A binder for this site on EULS3, a ricin B-like lectin from Magnolia sinica, faced a problem of mixed chemistry. The surface placed aromatic and aliphatic side chains among charged groups and the exposed backbone of several loops. Covering such a surface removes water from all of them, which is favorable for the nonpolar groups but costly for any polar group left without a partner.

The target had the sequence: MGTLRIFSKANTGYSLTVRDGMVVMAESDKTDPRQHWIKDETYSTRMQKATGLYAFSLINKATNLALKHPISAKLPVQLSSHNLCVLDESILWMNNVSAGDGFTYIRMINNNNLNMDAFVGAGTIVDNTVVGLWEPNNAPNQMWQIVPYCKFSNCHSSI

The starting design, a three-helix minibinder of 65 residues, was: SSEEKREFVRGLEERKARLLEAARRRGSGVPPSEQRLQAVARALGRAEDIEAFLRALDEEIEELE

Here is the predicted structure of the unmutated complex.
Amino acid sequence: MGTLRIFSKANTGYSLTVRDGMVVMAESDKTDPRQHWIKDETYSTRMQKATGLYAFSLINKATNLALKHPISAKLPVQLSSHNLCVLDESILWMNNVSAGDGFTYIRMINNNNLNMDAFVGAGTIVDNTVVGLWEPNNAPNQMWQIVPYCKFSNCHSSI
Amino acid sequence: SSEEKREFVRGLEERKARLLEAARRRGSGVPPSEQRLQAVARALGRAEDIEAFLRALDEEIEELE
């Protein structure tokens, strides 16, 4: 089964990872299932008619937990169990706005005013940098590269 | 705002450092870096905004110290 790996433009050597109940940036390791995400599109058919929007969930391969909206704006993202038989907008995301050069913004289905953000201080992404939502800043720490991972290594064969 | 974010991140990083130090002094069987993130996750689970999150982190530090 194919998965996704998600990298930050601010430092593409770091990947979106689950550690100890938190969503953080960690040094890239393609063998680490905590850095692999399963894209779930079960809701796309049900939600597209109601909203006109394409949305998806990200299920962490190591933990089987879904990436969840923070309780309120400007907090770290959360993780939760998921039930595909029940509509839960809090685990639905969109990546329909390009940030250029193969990067995208990742946004909650119900709030286009906040971007997924690697929470950096004065420097760059380091190990265990926390990931959350913040106001758009037009900076690379809010720009994400979503990369398919395939057993056949055929994800790079396109021209 | 960008200033609001910088102040929040500074406060978060300070508390993460204090959590790591408290975990090291405690000397449990759980690695200090894991204890730190577990504490951050617990604090996040009970906070409704960034100020409440930082207060919850302060509570976690006191519990661990």
């Amino acid at each position: 089964m194919g998965t996704l790996r998600i990298f930050s433009k601010a430092n593409t050597g770091y990947s979106l990872t689950v550690r100890d109940g938190m969503v953080v940036m960690a040094e890239s390791d393609k063998t680490d299932p905590r850095q692999h995400w399963i894209k779930d599109e079960t809701y796309s058919t049900r939600m597209q008619k109601a909203t006109g929007l394409y949305a998806f969930s990200l299920i962490n391969k190591a933990t089987n937990l879904a990436l969840k909206h923070p309780i309120s704006a400007k907090l770290p993202v959360q993780l939760s169990s998921h039930n595909l038989c029940v509509l839960d907008e809090s685990i639905l995301w969109m990546n329909n706005v390009s940030a250029g050069d193969g990067f995208t913004y990742i946004r909650m289905i119900n709030n286009n005013n906040l971007n997924m953000d690697a929470f950096v201080g004065a420097g760059t992404i380091v190990d265990n940098t926390v990931v959350g939502l913040w106001e758009p800043n037009n900076a690379p720490n809010q720009m994400w590269q979503i990369v398919p991972y395939c057993k056949f290594s055929n994800c790079h064969s396109s021209i | 705002s960008s200033e609001e974010k910088r102040e929040f991140v500074r406060g978060l990083e300070e508390r993460k450092a204090r959590l790591l130090e408290a975990a090291r002094r405690r000397g449990s069987g759980v690695p200090p870096s894991e204890q730190r993130l577990q504490a951050v996750a617990r604090a996040l689970g009970r906070a409704e905004d960034i100020e409440a999150f930082l207060r919850a982190l302060d509570e976690e530090i006191e519990e661990l110290e």

All structures and outcomes described here were computed predictions, and none was tested by experiment.

In the starting model, the binder's first helix lay against the target's Phe119 and Trp134, with salt bridges to nearby Lys74 and Asp117. The second helix ran from the target's Asp20 past Met22 to Pro76 and Gln78, and the third rested on the target loop spanning Lys74 to Pro76. Each trial mutated the best design so far and was compared with it.

Once K16G+L44W was introduced in the first trial, the binder was predicted to hold the target far more loosely. Glycine lost the hydrogen bond from Lys16, in the first helix, to the backbone of the target's Asn128. In the second helix, Leu44 had nestled against the target's Met22, Pro76 and Gln78. Tryptophan kept Gln78 but left Met22, reaching Lys68, His69 and Pro70 and hydrogen bonding to the Pro76 backbone. Either mutation could have caused the decline.

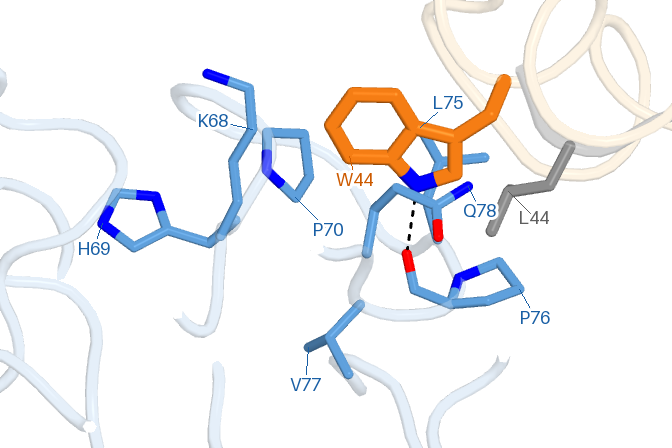
L44W is shown near target residues including Lys68, His69, Pro70, Pro76 and Gln78, with the old side chain gray, the new one orange and the target's residues blue. In every panel, a dashed line is a polar contact in that particular model; the text counts only contacts that most of the models share.

Benchmarked against the starting design, L44K ranked far lower for predicted binding. The model could no longer place the binder reliably. Since leucine had occupied a largely nonpolar patch, a likely cause was the cost of burying a charge there.

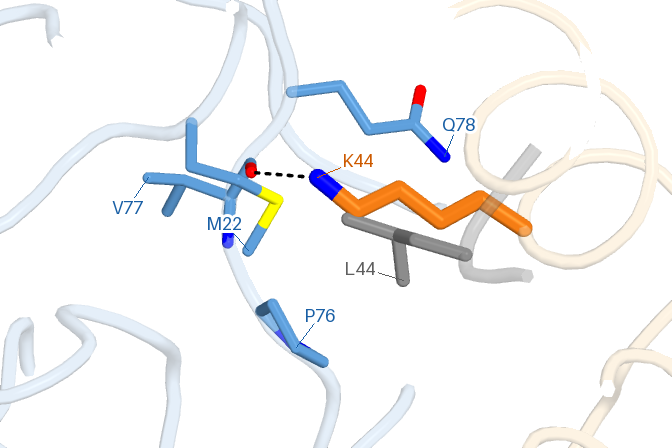
L44K is shown with the target's Met22, Pro76, Val77 and Gln78.

The computed result for L44E was a large setback. Here too the binding arrangement was uncertain. That both signs of charge fared badly suggested that the patch around the target's Met22 and Pro76 preferred a hydrophobic partner.

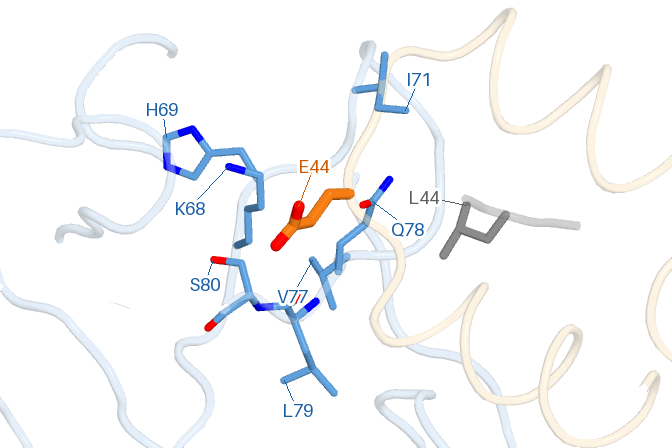
L44E, overlaid on the earlier design's pose, is shown near target residues including Lys68, His69, Gln78 and Leu79.

The predicted affinity conferred by I50L roughly equaled that of the starting design. In the third helix, Ile50 had leaned on the target's Lys74 and Trp134, and leucine retained both while adding Leu75. An isomer of similar bulk apparently served just as well, but the mutation was not carried forward.

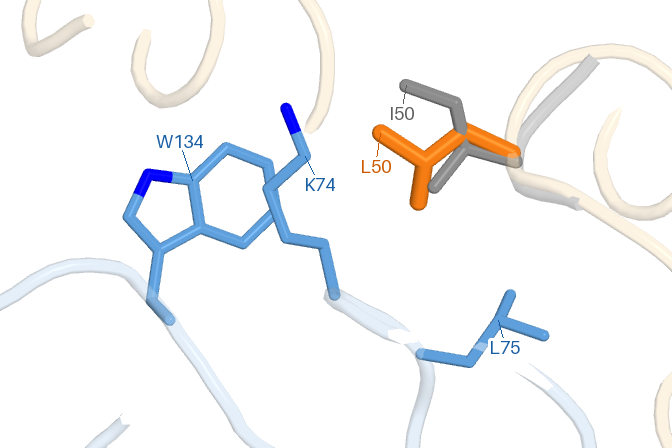
I50L is shown with the target's Lys74, Leu75 and Trp134.

With E4Y+K5M in place, the binder was expected to bind far more weakly. Its Glu4 and Lys5, in the first helix, had both touched the target's Trp134 while pairing with Lys74 and Asp117, respectively. Neither replacement could form a salt bridge, and no dependable model of the complex emerged. Losing both ion pairs may have unmoored the helix, although the two effects were not separated.

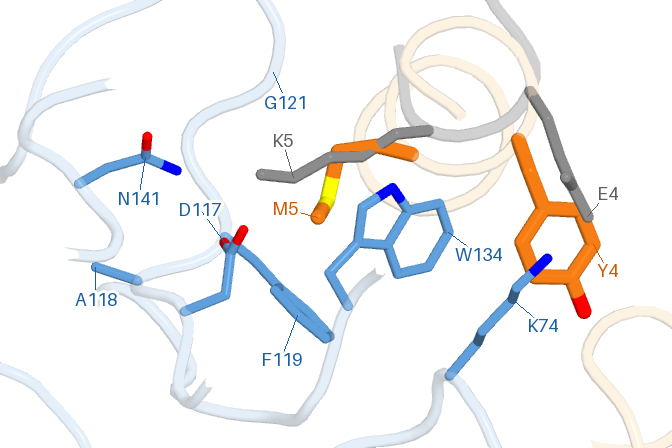
E4Y+K5M is shown among target residues including Lys74, Asp117, Phe119 and Trp134.

Set against the starting design, L44D ranked far lower in modelled binding. Of leucine's three partners on the target, aspartate kept only Gln78. Short and charged, it was probably a poor cover for Met22 and Pro76, in keeping with the lysine and glutamate results.

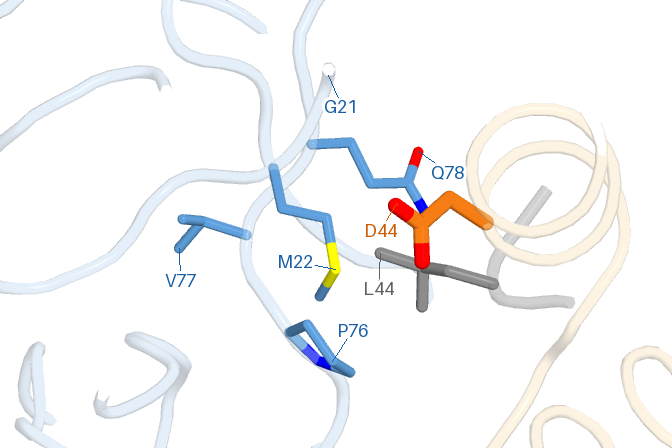
L44D is shown with the target's Gly21, Met22, Pro76, Val77 and Gln78.

F8L amounted to a severe predicted setback. Like Phe8 before it, this first-helix leucine met the target's Phe119 and Trp134. Elsewhere some contacts formed, but the binder's Val40, Leu44 and Ile50 parted from the target's Met22, Pro76 and Trp134, respectively. The broad phenyl ring may have both matched its aromatic neighbors better and helped seat the other helices.

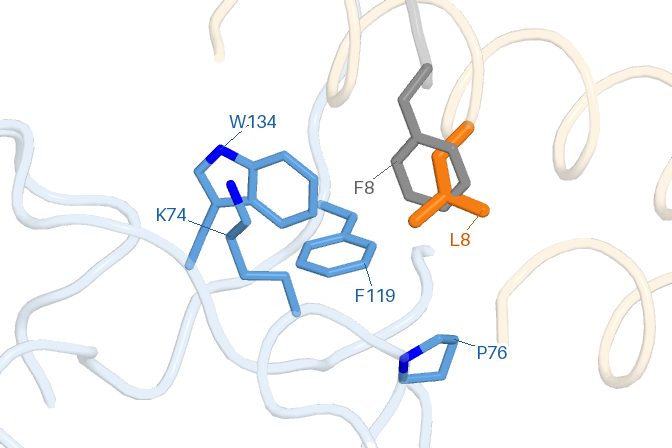
F8L is shown with the target's Lys74, Pro76, Phe119 and Trp134.

The affinity computed for L37Y+L44K trailed far behind that of the starting design. Leu37, in the second helix, had lain against the target's Arg19 and Asp20, but the variant's placement was too uncertain to assign new contacts. Because L44K alone had already been very damaging, little could be learned about the tyrosine.

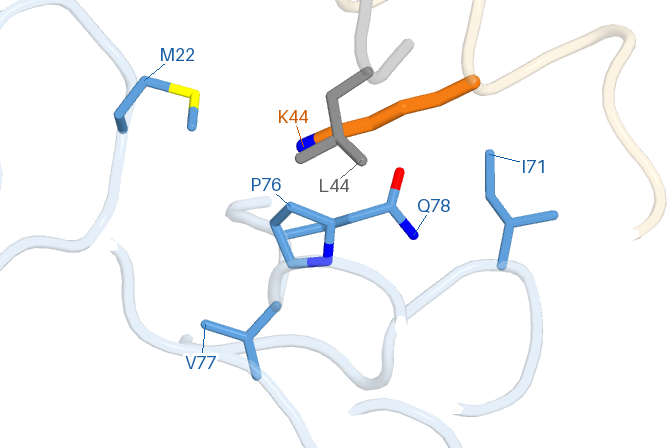
The L44K mutation of L37Y+L44K is shown with the target's Met22, Ile71, Pro76, Val77 and Gln78.

Once A41N was made, the binder was predicted to bind more loosely. Ala41, in the second helix, had fitted against the target's Gly21 and Met22, whereas asparagine only grazed Gln78 and Leu79. A new salt bridge from the binder's Arg36 to the target's Asp20 did not compensate. The close approach seemed to suit a methyl group better than a larger, polar amide.

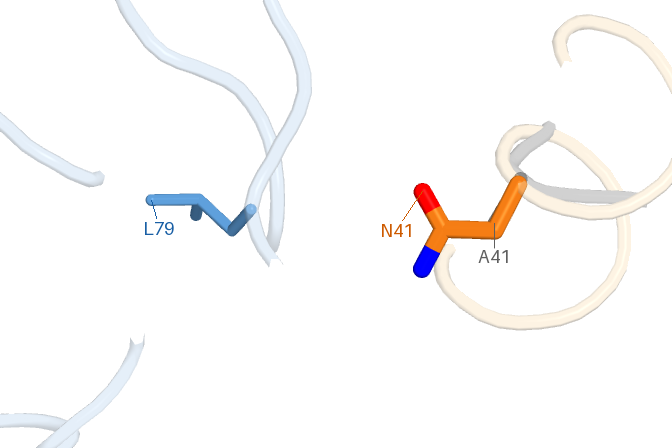
A41N is shown beside the target's Leu79, with the old binder overlaid on the new pose.

Compared with the starting design, V9Q ranked about equally for predicted binding. Val9, in the first helix, had covered the target's Phe119, Val120 and Gly121. Glutamine instead lay along Thr129 and Val130 and hydrogen bonded to the backbone of Asn128 and Val130. Other contacts also appeared, while the binder's Glu4 lost its salt bridge. Gains and losses apparently balanced, and valine was retained.

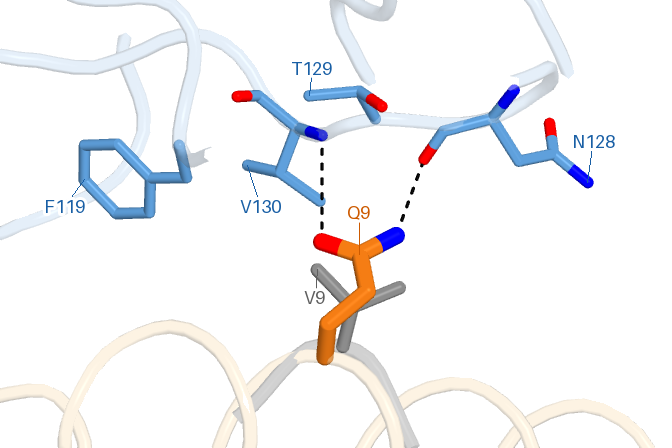
V9Q is shown with the target's Phe119, Asn128, Thr129 and Val130, with the old binder overlaid on the new pose.

The prediction for K5H+A47L was a large setback. Histidine still met the target's Trp134 and added Phe119, but replaced the salt bridge to Asp117 with a hydrogen bond. Ala47, in the loop before the third helix, had lightly brushed the target's Ile71 and Leu75, and leucine brushed only Leu75. Reduced charge at one position or added bulk at the other could have been responsible.

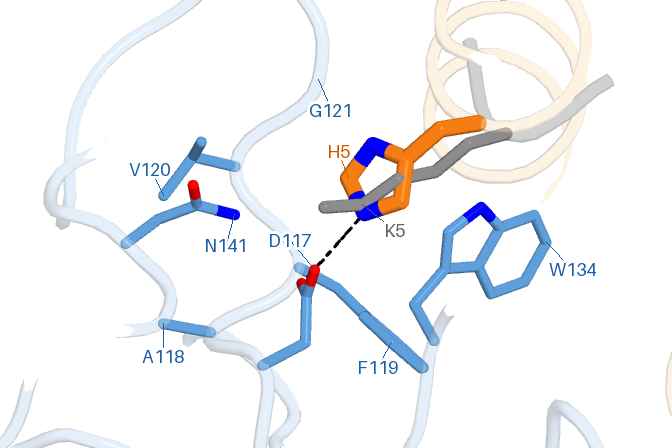
K5H is shown among target residues including Asp117, Phe119 and Trp134.

The modelled affinity of A47D fell far short of the starting design's. Aspartate made only glancing contact with the target's Ser72, yet the binder shifted as a whole. It picked up some contacts, but its Val40 and Leu44 lost the target's Met22 and Pro76, respectively. A small residue in this loop may thus have mattered indirectly, by allowing the second helix to settle.

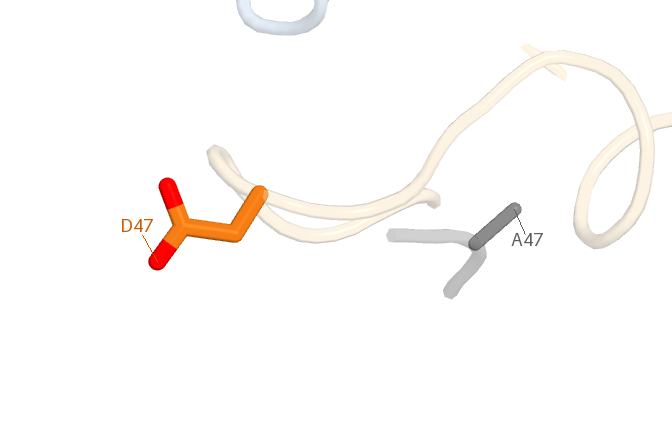
A47D is shown with the old binder overlaid on the new pose and no target residue near enough to be drawn.

With I50V introduced, the binder was expected to hold the target far more loosely. Valine, one carbon smaller, scarcely reached the target's Lys74 and Leu75 and no longer met Trp134. Given that leucine had been tolerated, the position appeared to depend more on reach than on branching.

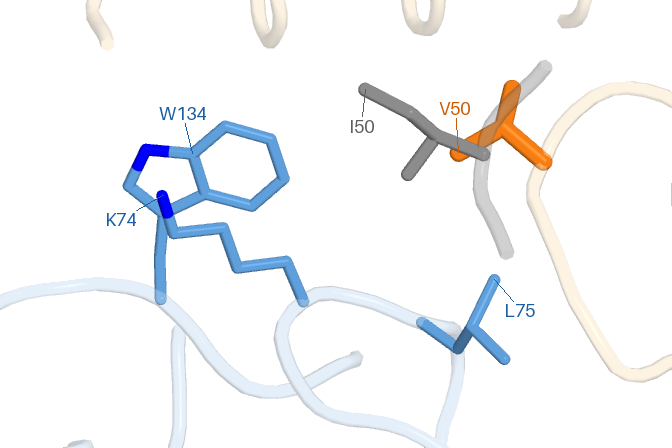
I50V is shown with the target's Lys74, Leu75 and Trp134.

Benchmarked against the starting design, Q38R ranked higher for predicted binding. Gln38, in the second helix, had hardly reached the target's Asp20, whereas arginine lay against it and formed a salt bridge. A longer, positive side chain plausibly suited this carboxylate, particularly with the binder's negative Glu34 nearby. The variant became the best design so far, and Q38R was carried forward.

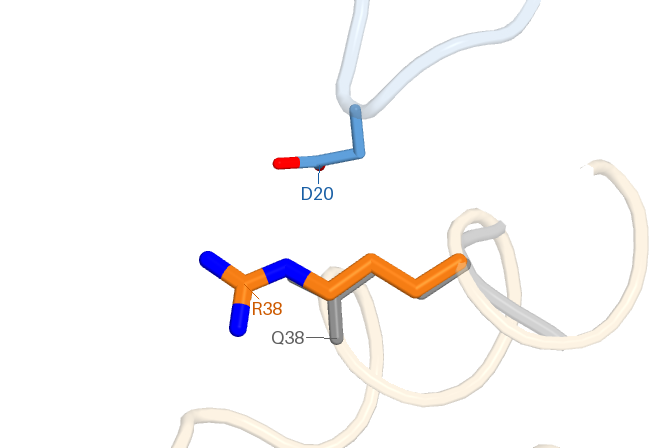
Q38R is shown beside the target's Asp20.

On this background, E4Y+I50L was computed to be roughly neutral. Tyrosine stayed against the target's Trp134, giving up the salt bridge to Lys74 but also removing a negative charge near Glu135. Leucine touched the target's Lys74, Leu75 and Trp134, where isoleucine in this design met only Trp134. The binder's Ser1 also lost its backbone hydrogen bond to the target's Glu135. Neither mutation was kept, but the tolerance of tyrosine here cast suspicion on K5M in the earlier pair.

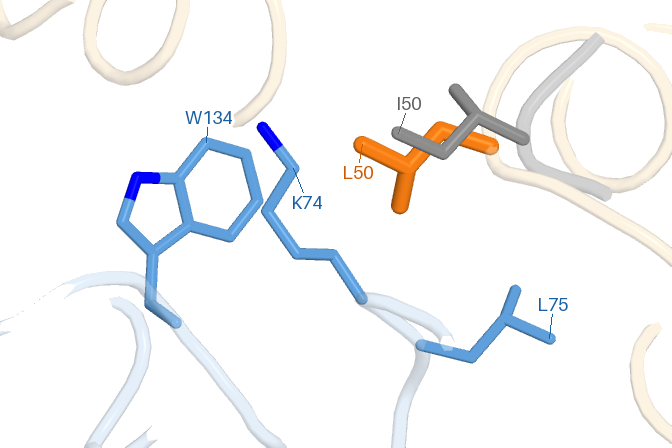
The I50L mutation of E4Y+I50L is shown with the target's Lys74, Leu75 and Trp134.

The predicted affinity of E4P+L37V about matched that of the best design so far. Proline made no lasting contact with the target, and valine touched the target's Asp20 where leucine had touched Arg19. The binder's Phe8 and Ile50 gained nonpolar contacts, which perhaps offset losses that included the Lys16 hydrogen bond. The Glu4 salt bridge again seemed dispensable, though the pair was not carried forward.

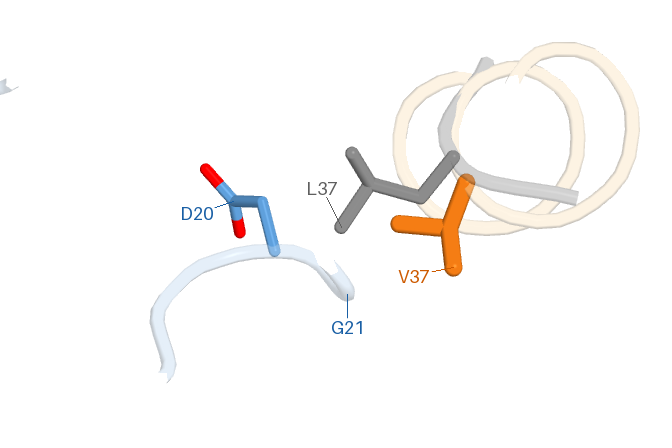
L37V is shown with the target's Asp20 and Gly21, with the old binder overlaid on the new pose.

Once E34Q was introduced, the binder was predicted to bind much as before. In the second helix, glutamine preserved Glu34's contact with the target's Asp20 without the like charge, and the binder's Ile50 regained the target's Lys74. Relieving that repulsion was apparently insufficient by itself, and the best design so far stood.

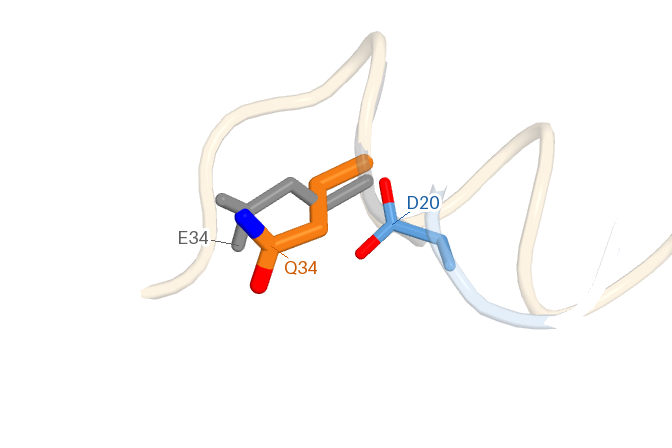
E34Q is shown beside the target's Asp20.

Set against the best design so far, S1M+E34Q ranked higher for predicted binding, and both mutations were kept. At the binder's N-terminus, Ser1 had made backbone hydrogen bonds to the target's Trp134 and Glu135, whereas methionine rested on Gly121. The binder's Glu4 also no longer sat near the like charge of the target's Glu135, while Gln34 and Ile50 behaved as in the preceding trial. Since E34Q alone had been neutral, methionine seemed to make the difference, perhaps through added packing and eased repulsion. Whether it needed Gln34 was not tested.

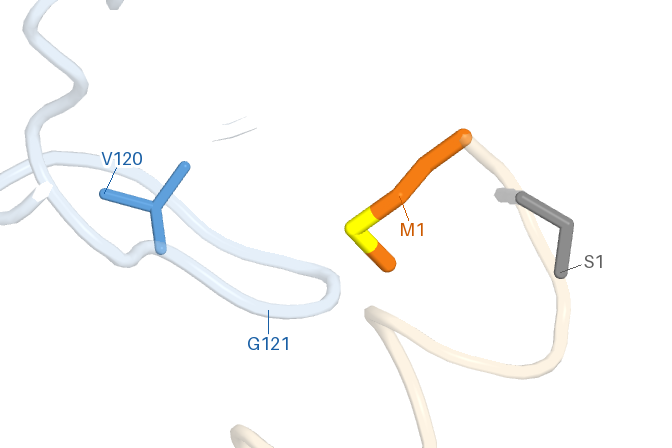
S1M is shown with the target's Val120 and Gly121, with the old binder overlaid on the new pose.

K16L, made on this new design, was a large predicted setback. Lys16 had hydrogen bonded to the backbone of the target's Asn128 and lain along Val130. Leucine, whose side chain cannot donate a hydrogen bond, merely skimmed Val130, and the binder's Glu48 lost its backbone hydrogen bond to the target's Ser72. A long side chain with a polar tip seemed preferable, although E4P+L37V had lost the Asn128 bond without net harm, so that bond was probably not the whole explanation.

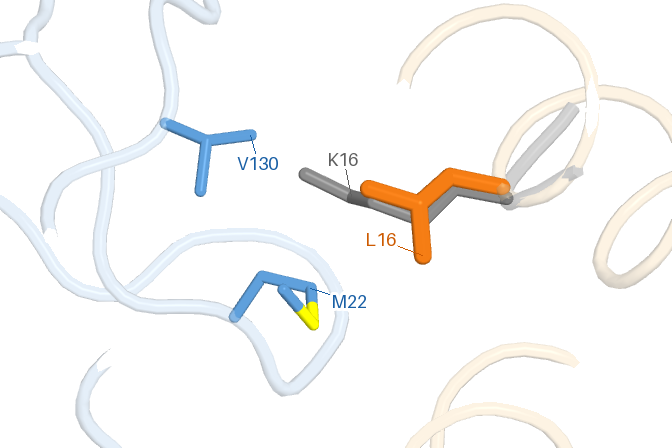
K16L is shown with the target's Met22 and Val130, with the old binder overlaid on the new pose.

The best design overall therefore carried S1M+E34Q+Q38R. Its interface was modelled with confidence, and it was predicted to bind far better than the starting design.

Its sequence was: MSEEKREFVRGLEERKARLLEAARRRGSGVPPSQQRLRAVARALGRAEDIEAFLRALDEEIEELE

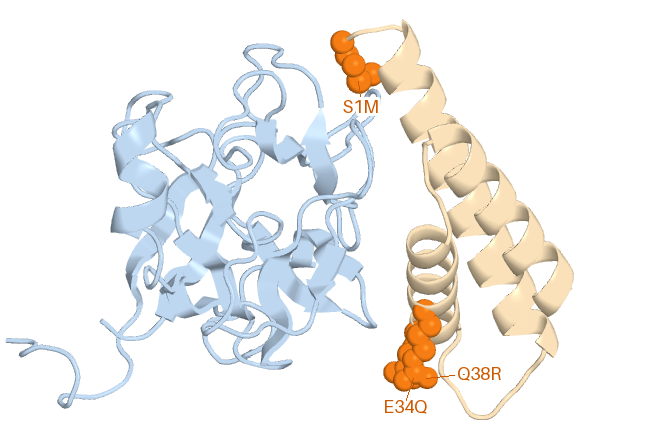
The final complex is shown with the target in pale blue, the binder in pale orange and the side chains that differ from the start as orange spheres.

Taken together, the predictions favored a closely fitted nonpolar center. On the binder, this meant an aromatic ring at position 8 against the target's Phe119 and Trp134, leucine at 44 against Met22 and Pro76, and isoleucine or leucine at 50 against Lys74 and Trp134. Alanine was preferred at binder positions 41 and 47. Around this center they favored lysine at 16, reaching the target's Asn128 backbone, and probably lysine at 5, opposite Asp117, although position 5 was never mutated alone. Gains came from methionine at 1 together with glutamine at 34, and from arginine at 38, though its salt bridge to the target's Asp20 was not among the final model's contacts. Binder positions 4, 9 and 37 accepted some substitutions without benefit. The predictions argued against any charge at 44, smaller side chains at 8 or 50, larger polar ones at 41 or 47, and trading the lysine at 16 for a shorter, nonpolar residue.